The target is the bacterial phosphocarrier protein HPr.

Target sequence: MHLKEITIRDEAGLHARPAASIVKLANKFTSNIIIEFGEKVANAKSIMALMKLGVKGNTAVIIKAEGDDEQEAVDIISTAINNNFK

Starting binder, a nanobody numbered sequentially along its chain: QVQLVETGGGLVQPGGSLRLSCAASGFTVSEYGMGWARQVPGKGLEWVSYIFESGRAYYQSSVKGRFTISRDNAKSTVYLQMNSLKPEDTAVYYCARNRDGDKTFSGVENFYYWGQGTQVTVSS

In silico complex, binder last:
């Protein structure tokens, strides 16, 4: 299990564009990857689940990964989020 | 000058409760990831609970639903409320803090500053 707290940089939060970018990255990994916000959880490989979290801009979320590539998954996804997918 | 001092350990019967306190000095408790670990006889050191700077809390599966981590910045204190205690919870419990600027958690390897520990014994 590997956890990281990261801030969503996009001012509109986890809307369709950043959510789709997360899904694209998450699908490269075999780990089970979840984004958590408050009491809500979302599979990072599901764009609808990510958008339903209701995360607003400049808000912290937790990335959780479990699997053989859990550390790499968290590192790559969190770096992309921190750079606002540039 | 980071210091962590645990109190509240003791002997308790199965099904009982204890609240551990961790007095922290040299830093603001809400600005760092903090948690609890325990050294179980014969099993070594394992994490118990972790709280991120945001206040989001995580628990080892064996204690989830029974233990609650919390913090009080005004008192510079981190707590572990332990309910429904079992003999297998018998251990030395440590308060611990993550490194400066580390936003990750995977287990006890993330803990950099440690308290002295407090003994919890759950026995009939």
């Amino acid at each position: 299990m590997h956890l990281k707290e990261i801030t969503i940089r996009d001012e509109a939060g986890l809307h369709a564009r950043p959510a789709a970018s997360i899904v694209k990255l998450a699908n490269k990994f075999t780990s089970n990857i979840i984004i958590e916000f408050g009491e809500k959880v979302a599979n990072a490989k599901s764009i609808m689940a990510l958008m339903k979290l209701g995360v607003k801009g400049n808000t912290a979320v937790i990335i959780k990964a479990e699997g053989d590539d859990e550390q790499e998954a968290v590192d790559i996804i969190s770096t992309a989020i921190n750079n606002n997918f540039k | 000058q980071v210091q962590l001092v645990e109190t509240g350990g003791g002997l308790v019967q199965p099904g009982g409760s204890l609240r551990l306190s961790c007095a922290a000095s040299g830093f603001t408790v809400s600005e760092y990831g903090m948690g609890w670990a325990r050294q179980v006889p014969g099993k070594g050191l394992e994490w118990v609970s972790y709280i991120f700077e945001s206040g989001r809390a995580y628990y080892q599966s064996s204690v989830k639903g029974r233990f609650t981590i919390s913090r009080d910045n005004a008192k510079s204190t981190v707590y572990l409320q332990m309910n429904s205690l079992k003999p297998e919870d018998t251990a030395v419990y440590y308060c611990a803090r993550n490194r400066d600027g580390d936003k990750t958690f995977s287990g006890v390897e993330n803990f950099y500053y440690w308290g002295q520990g407090t003994q919890v014994t759950v026995s009939s």

Nothing here has been measured: all structures and effects on binding are a model's predictions.

## Trial 1: Y58L and F105M

The binder's Tyr58, in CDR2, touches target Leu3, Glu36 and Ile62 and hydrogen-bonds to that glutamate. Its Phe105, in CDR3, rests against target Met1 and Leu3, pairing backbones with Leu3. Could Y58L with F105M give a tighter predicted hold?

Prediction: No, a far looser hold than the starting design, our first baseline. The model cannot place this variant reliably. Losing aromatic surface may be responsible, but neither swap can be singled out.

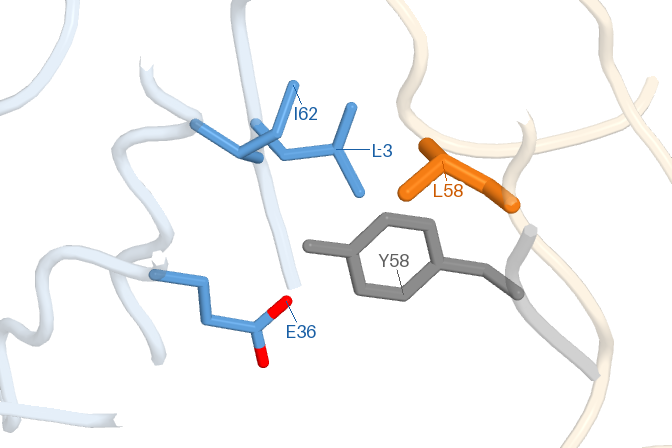
Y58L, with the old side chain in gray, the new one in orange, and target Leu3, Glu36 and Ile62 in blue. Throughout, dashed lines are the polar contacts of just the one model drawn; a bond that most other predictions lack is treated as absent in the text.

## Trial 2: F105E

F105E replaces the binder's ring beside target Met1 and Leu3 with a carboxylate. Is it tolerated without loss of predicted affinity?

Prediction: No, much affinity is lost. No convincing complex emerges, plausibly because a charge is costly to bury against nonpolar side chains.

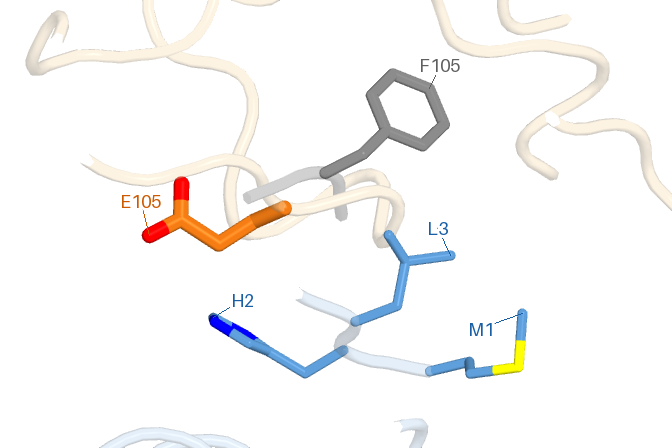
F105E beside target Met1, His2 and Leu3.

## Trial 3: R56Q

In CDR2, the binder's Arg56 forms a salt bridge with target Glu36, hydrogen-bonds to the backbone of target Gly38 and touches target Ile62. Does R56Q improve modelled binding?

Prediction: Yes, and R56Q joins the baseline. Glutamine gives up the salt bridge, keeps the other contacts and settles against target Gly38. A shorter, neutral side chain may fit this target loop more comfortably.

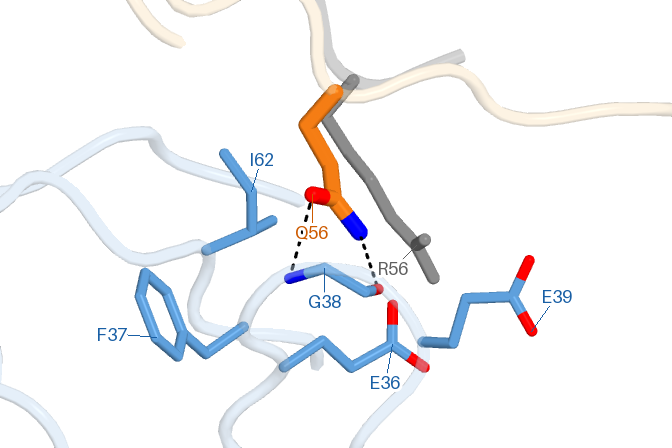
R56Q with target Glu36, Phe37, Gly38, Glu39 and Ile62.

## Trial 4: F52K and E53Y

The binder's Phe52, in CDR2, lies across target Leu3, Glu5 and Ile62, while its Glu53 sits near the similarly negative target Glu5. Following F52K and E53Y, how does predicted binding compare with the baseline?

Prediction: It is far worse. With no dependable structure, we can only suspect that lysine's charge suits the largely nonpolar patch poorly. The tyrosine may also contribute.

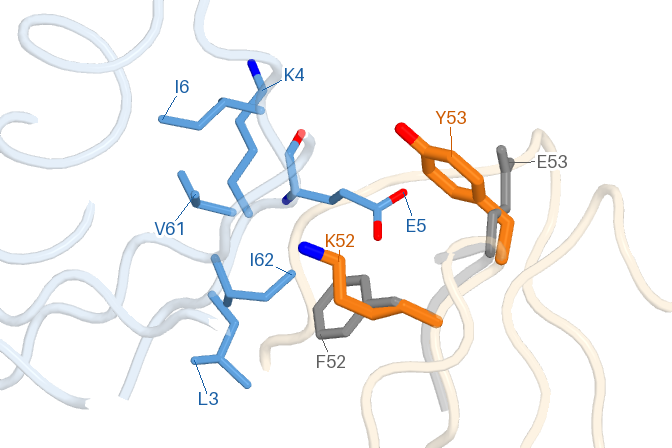
F52K and E53Y laid onto the earlier design's pose, near target Leu3, Glu5 and Ile62.

## Trial 5: K103R

The binder's Lys103, in CDR3, pairs its backbone with that of target Glu5. Could K103R tighten the modelled hold?

Prediction: No, the hold stays similar, and the baseline keeps lysine. Arginine preserves the backbone bond and adds packing and a salt bridge with target Glu5. Binder Phe52 now reaches target Lys4, while binder Thr104 leaves target His2. These changes may offset one another.

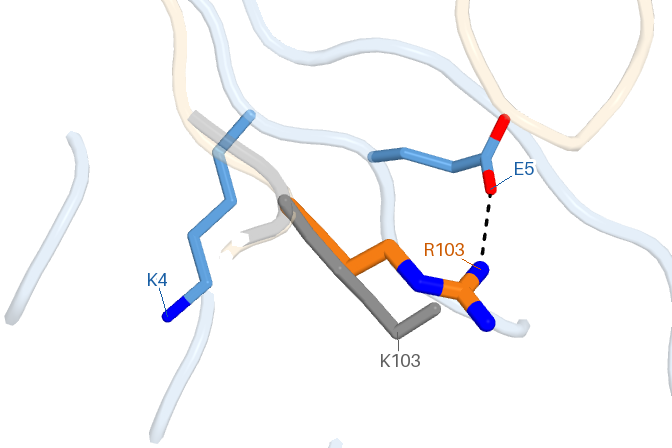
K103R beside target Lys4 and Glu5.

## Trial 6: E53R and F105I

E53R reverses the binder's charge near target Glu5, and F105I replaces the ring lying against target Leu3. Is the pair tolerated without loss of computed affinity?

Prediction: No, affinity falls steeply. The model finds no trustworthy arrangement. Since a positive charge should suit a nearby glutamate, suspicion leans toward the beta-branched isoleucine, but this trial cannot separate the swaps.

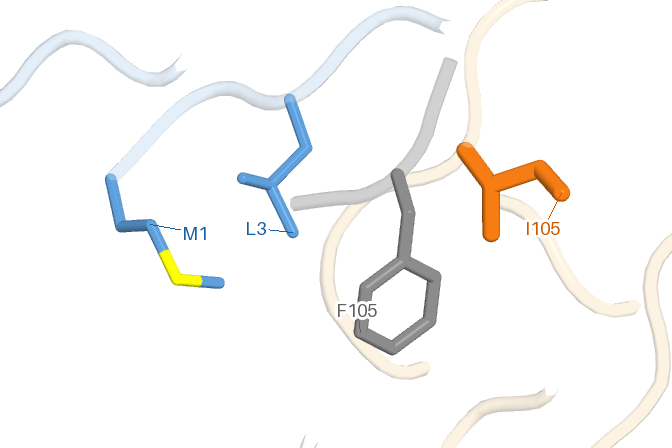
F105I laid onto the earlier design's pose, with target Met1 and Leu3.

## Trial 7: T104S and F105L

In CDR3, the binder's Thr104 touches target His2 and Lys4, and its Phe105 meets target Leu3 through both packing and backbone pairing. Do T104S and F105L improve predicted binding?

Prediction: No, they make it worse. Leucine keeps the contacts with target Leu3, but serine touches only target Lys4, and binder Ser106 loses its hydrogen bond to the target's Met1 backbone. Either smaller side chain could be loosening the fit.

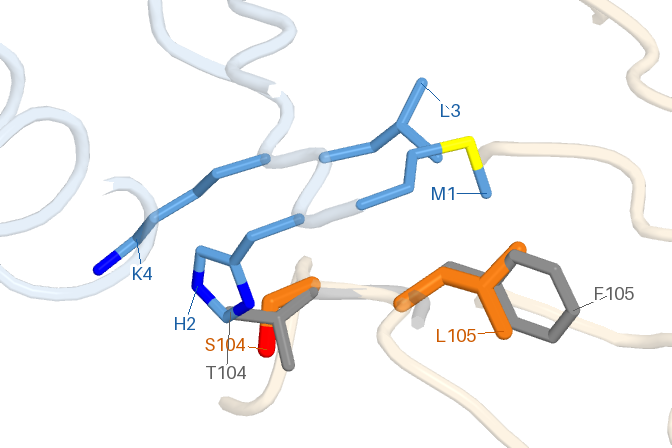
T104S and F105L along target Met1, His2, Leu3 and Lys4.

## Trial 8: F105Y

F105Y adds a hydroxyl to the binder's ring at target Leu3. Following this swap, how is the binder expected to compare with the baseline?

Prediction: It binds far worse. Tyrosine keeps the contacts with target Leu3 and reaches target Met1. Binder Asp102 gains a backbone hydrogen bond to target Lys4, and binder Lys103 a salt bridge to target Glu5, while binder Ser106 loses its bond to target Met1. These contacts do not explain so large a drop, though partly burying the hydroxyl might.

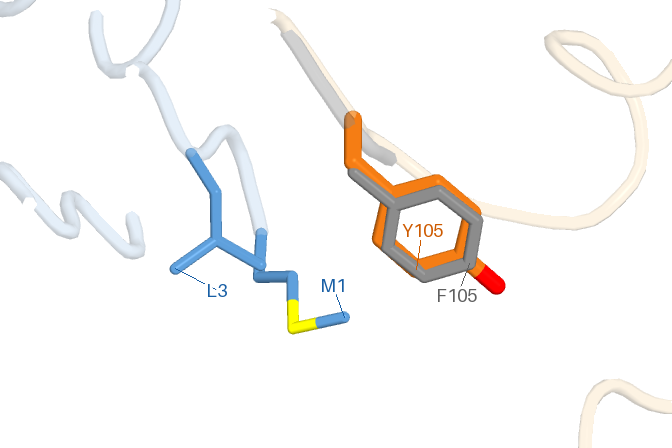
F105Y beside target Met1 and Leu3.

## Trial 9: T104S

T104S alone removes a methyl group from the binder residue touching target His2 and Lys4. Could it give a tighter computed hold?

Prediction: No, the hold is about the same, and threonine stays. The serine loses touch with target His2, while binder Phe52 picks up target Lys4. The methyl seems dispensable, which points to F105L as the likelier cause of the loss in trial 7.

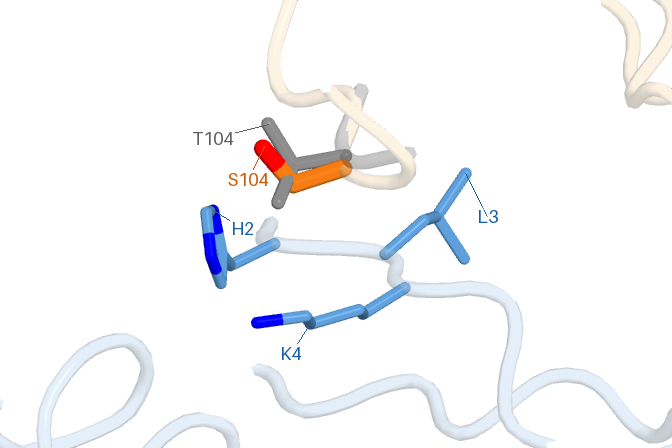
T104S with target His2, Leu3 and Lys4.

## Trial 10: K103Y

K103Y puts a neutral aromatic residue where the binder's lysine pairs backbones with target Glu5. Is it tolerated without loss of modelled affinity?

Prediction: No, the loss is large. Tyrosine retains the backbone bond and leans on target Glu5, while binder Thr104 parts from target His2. Arginine causes that same parting harmlessly, so the missing positive charge or the ring's bulk is a likelier explanation.

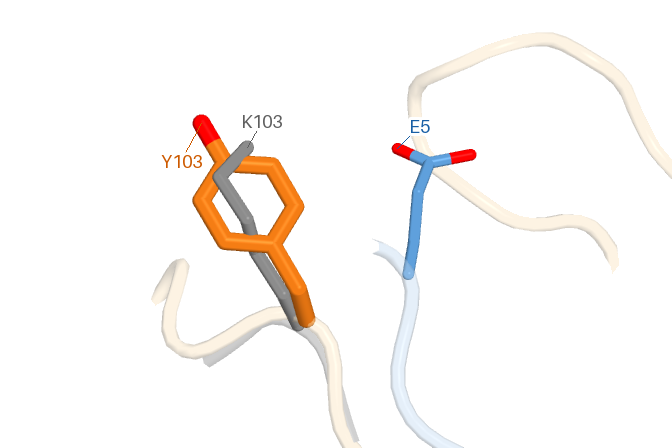
K103Y next to target Glu5.

## Trial 11: S54M and K103R

The binder's Ser54, in CDR2, hydrogen-bonds to target Glu5 through both backbone and side chain, and its Lys103 bonds to that glutamate's backbone. Do S54M and K103R improve computed binding?

Prediction: Yes, and both enter the baseline. Methionine keeps the backbone bond and spreads over target Glu5, Ala60 and Ile62, while arginine again forms its salt bridge. Binder Phe52 gains contact with target Lys4, and binder Glu53 a backbone hydrogen bond to target Glu5. Because K103R alone is neutral, methionine's nonpolar packing probably drives the gain, perhaps with arginine's help.

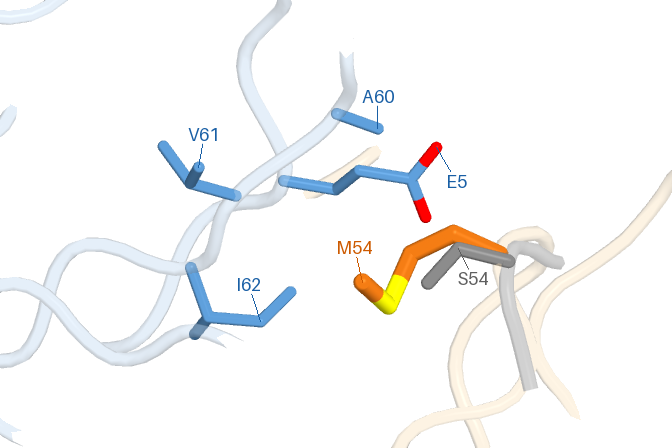
S54M with target Glu5, Ala60, Val61 and Ile62.

## Trial 12: F105Y

In this baseline, the binder's Phe105 still touches target Leu3 and bonds to its backbone. Following F105Y, how does modelled binding compare?

Prediction: It is worse than the baseline. Tyrosine preserves those contacts, and binder Thr104 trades packing against target Lys4 for a hydrogen bond. The contacts offer no clear cause, but the hydroxyl may be unwelcome in nonpolar surroundings.

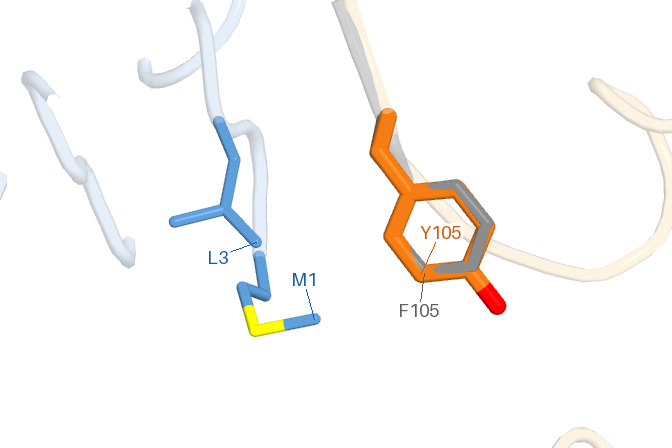
F105Y near target Met1 and Leu3.

## Trial 13: F52L

The binder's Phe52 now covers target Leu3, Lys4, Glu5 and Ile62. Could F52L strengthen the predicted hold?

Prediction: No, the hold is much looser. Leucine reaches only target Leu3 and Ile62. Binder Glu53 and Met54 lose their backbone bonds to target Glu5, and binder Gln56 its bond to target Gly38. The broad ring appears to help seat CDR2.

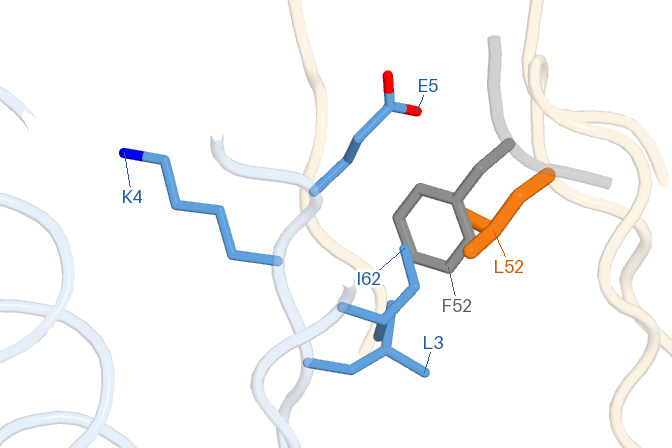
F52L against target Leu3, Lys4, Glu5 and Ile62.

## Trial 14: F52H

F52H offers a smaller, more polar ring to the same target patch of Leu3, Lys4, Glu5 and Ile62. Is it tolerated without loss of expected affinity?

Prediction: No, affinity is lost. Histidine touches only target Glu5 and Ile62, and the backbone bonds from binder Glu53 and Met54 disappear again. Binder Met54 gains target Val61, binder Tyr58 gains target Met1 and Lys64, and binder Glu53 no longer sits close to target Glu5's charge. These shifts may partly compensate for the poorer coverage.

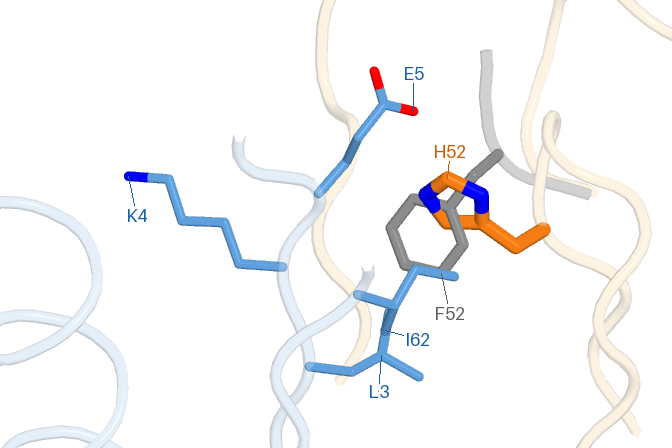
F52H against target Leu3, Lys4, Glu5 and Ile62.

## Trial 15: F52Y

F52Y adds a hydroxyl to the binder's ring spanning target Leu3 through Glu5 and Ile62. Does it improve predicted binding?

Prediction: No, it makes binding far worse. There is no reliable complex to inspect. Perhaps the hydroxyl finds neither room nor a hydrogen-bond partner.

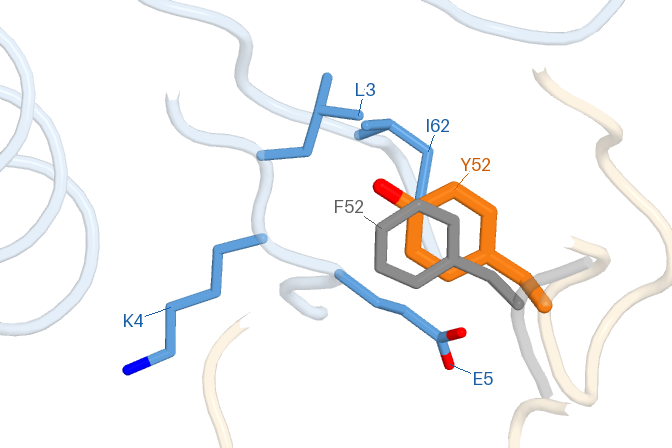
F52Y laid onto the earlier design's pose, with target Leu3, Lys4, Glu5 and Ile62.

## Trial 16: M54L

The binder's Met54 lies along target Glu5, Ala60 and Ile62, its backbone bonded to the glutamate. Following M54L, how does computed binding compare with the baseline?

Prediction: It is much weaker. Leucine keeps the other contacts but misses target Ile62, and binder Gln56 no longer nestles against target Gly38. Methionine's longer, unbranched chain probably reaches where leucine cannot.

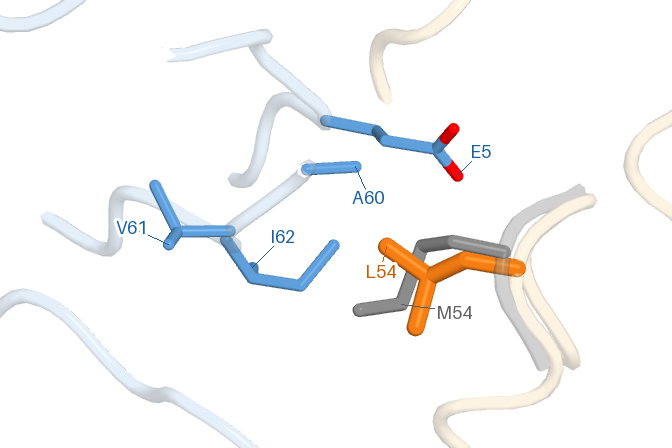
M54L with target Glu5, Ala60, Val61 and Ile62.

## Trial 17: F52L and R103Y

The binder's Phe52 covers the target patch around Leu3 and Ile62, and its Arg103 holds target Glu5 by backbone pairing, packing and a salt bridge. Could F52L with R103Y tighten the modelled hold?

Prediction: No, it loosens greatly. The model settles on no credible placement. Leucine at 52 and tyrosine at 103 each fare badly in earlier trials, so both probably contribute.

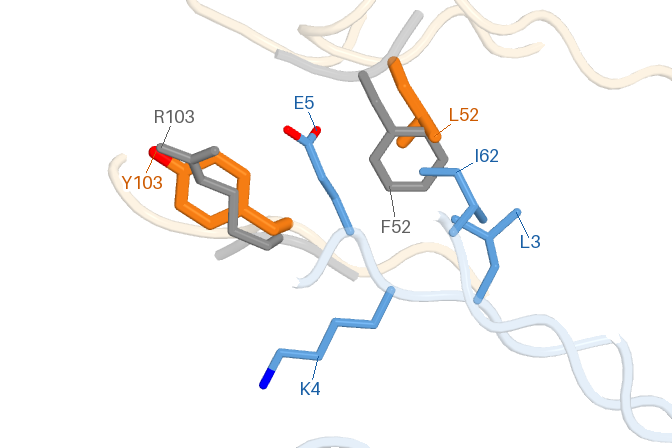
F52L and R103Y laid onto the earlier design's pose, with target Leu3, Lys4, Glu5 and Ile62.

## Trial 18: E53Q

The binder's Glu53 makes a backbone hydrogen bond to target Glu5, with their negative charges close together. Is E53Q tolerated without loss of predicted affinity?

Prediction: Yes, and affinity even improves, so E53Q joins the baseline. Glutamine keeps the backbone bond and a similar shape without the charge, which likely relieves repulsion.

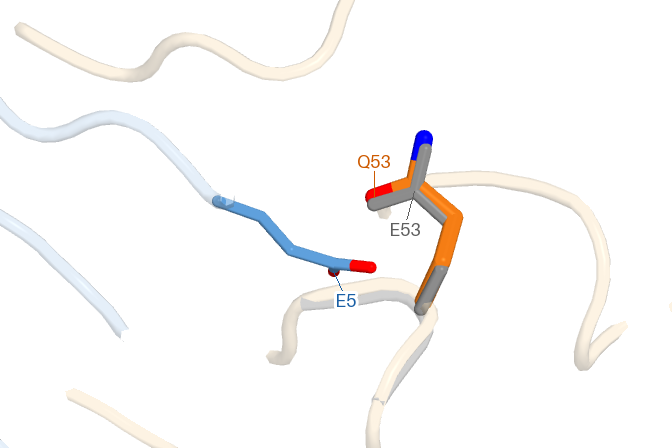
E53Q beside target Glu5.

## Trial 19: F52Y

With glutamine now next door, the binder's Phe52 still contacts target Leu3, Lys4, Glu5 and Ile62. Does F52Y improve modelled binding here?

Prediction: No, binding is far worse. Again the model cannot position the binder with confidence, suggesting that the hydroxyl fits poorly with or without the neighboring charge.

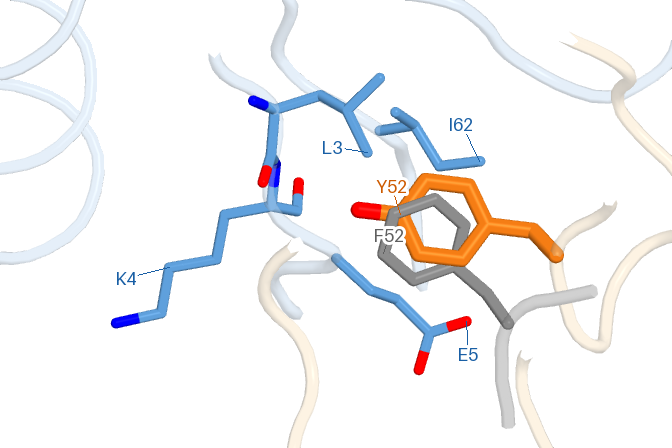
F52Y with target Leu3, Lys4, Glu5 and Ile62.

## The resulting design

The best design is that of trial 18, carrying E53Q, S54M, R56Q and K103R. It is predicted to bind far better than the start, with moderate confidence in its modelled interface.

Final sequence: QVQLVETGGGLVQPGGSLRLSCAASGFTVSEYGMGWARQVPGKGLEWVSYIFQMGQAYYQSSVKGRFTISRDNAKSTVYLQMNSLKPEDTAVYYCARNRDGDRTFSGVENFYYWGQGTQVTVSS

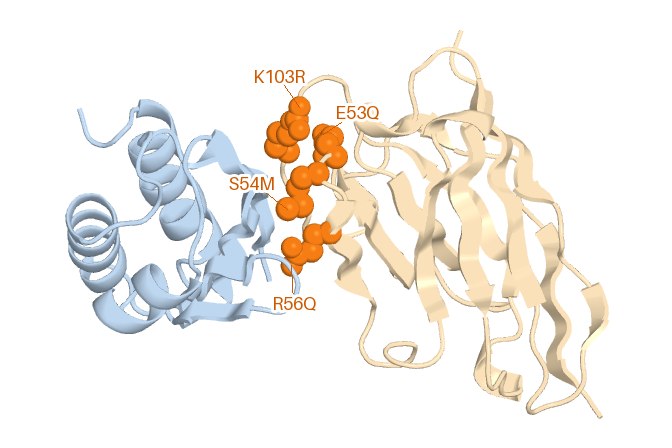
The whole final complex, with the target in pale blue, the binder in pale orange, and side chains that differ from the start as orange spheres.

## What HPr asks of a binder

The predictions favor a CDR3 that pairs backbones with the target strand at Leu3 and Glu5, and a CDR2 that covers the nonpolar surface around target Leu3, Ala60 and Ile62. On the binder, they prefer phenylalanine at 52 and 105, flexible methionine at 54, and neutral glutamine at 53 and 56. Position 103 does best with a positive side chain near target Glu5, while 104 accepts threonine or serine. Binder Trp47 in the framework, Tyr58 and Ser106 also contact the target, but none is varied alone.

They argue against shrinking either phenylalanine or making it more polar, even by a hydroxyl, and against leucine at 54, tyrosine at 103, or a negative charge at 53 beside target Glu5.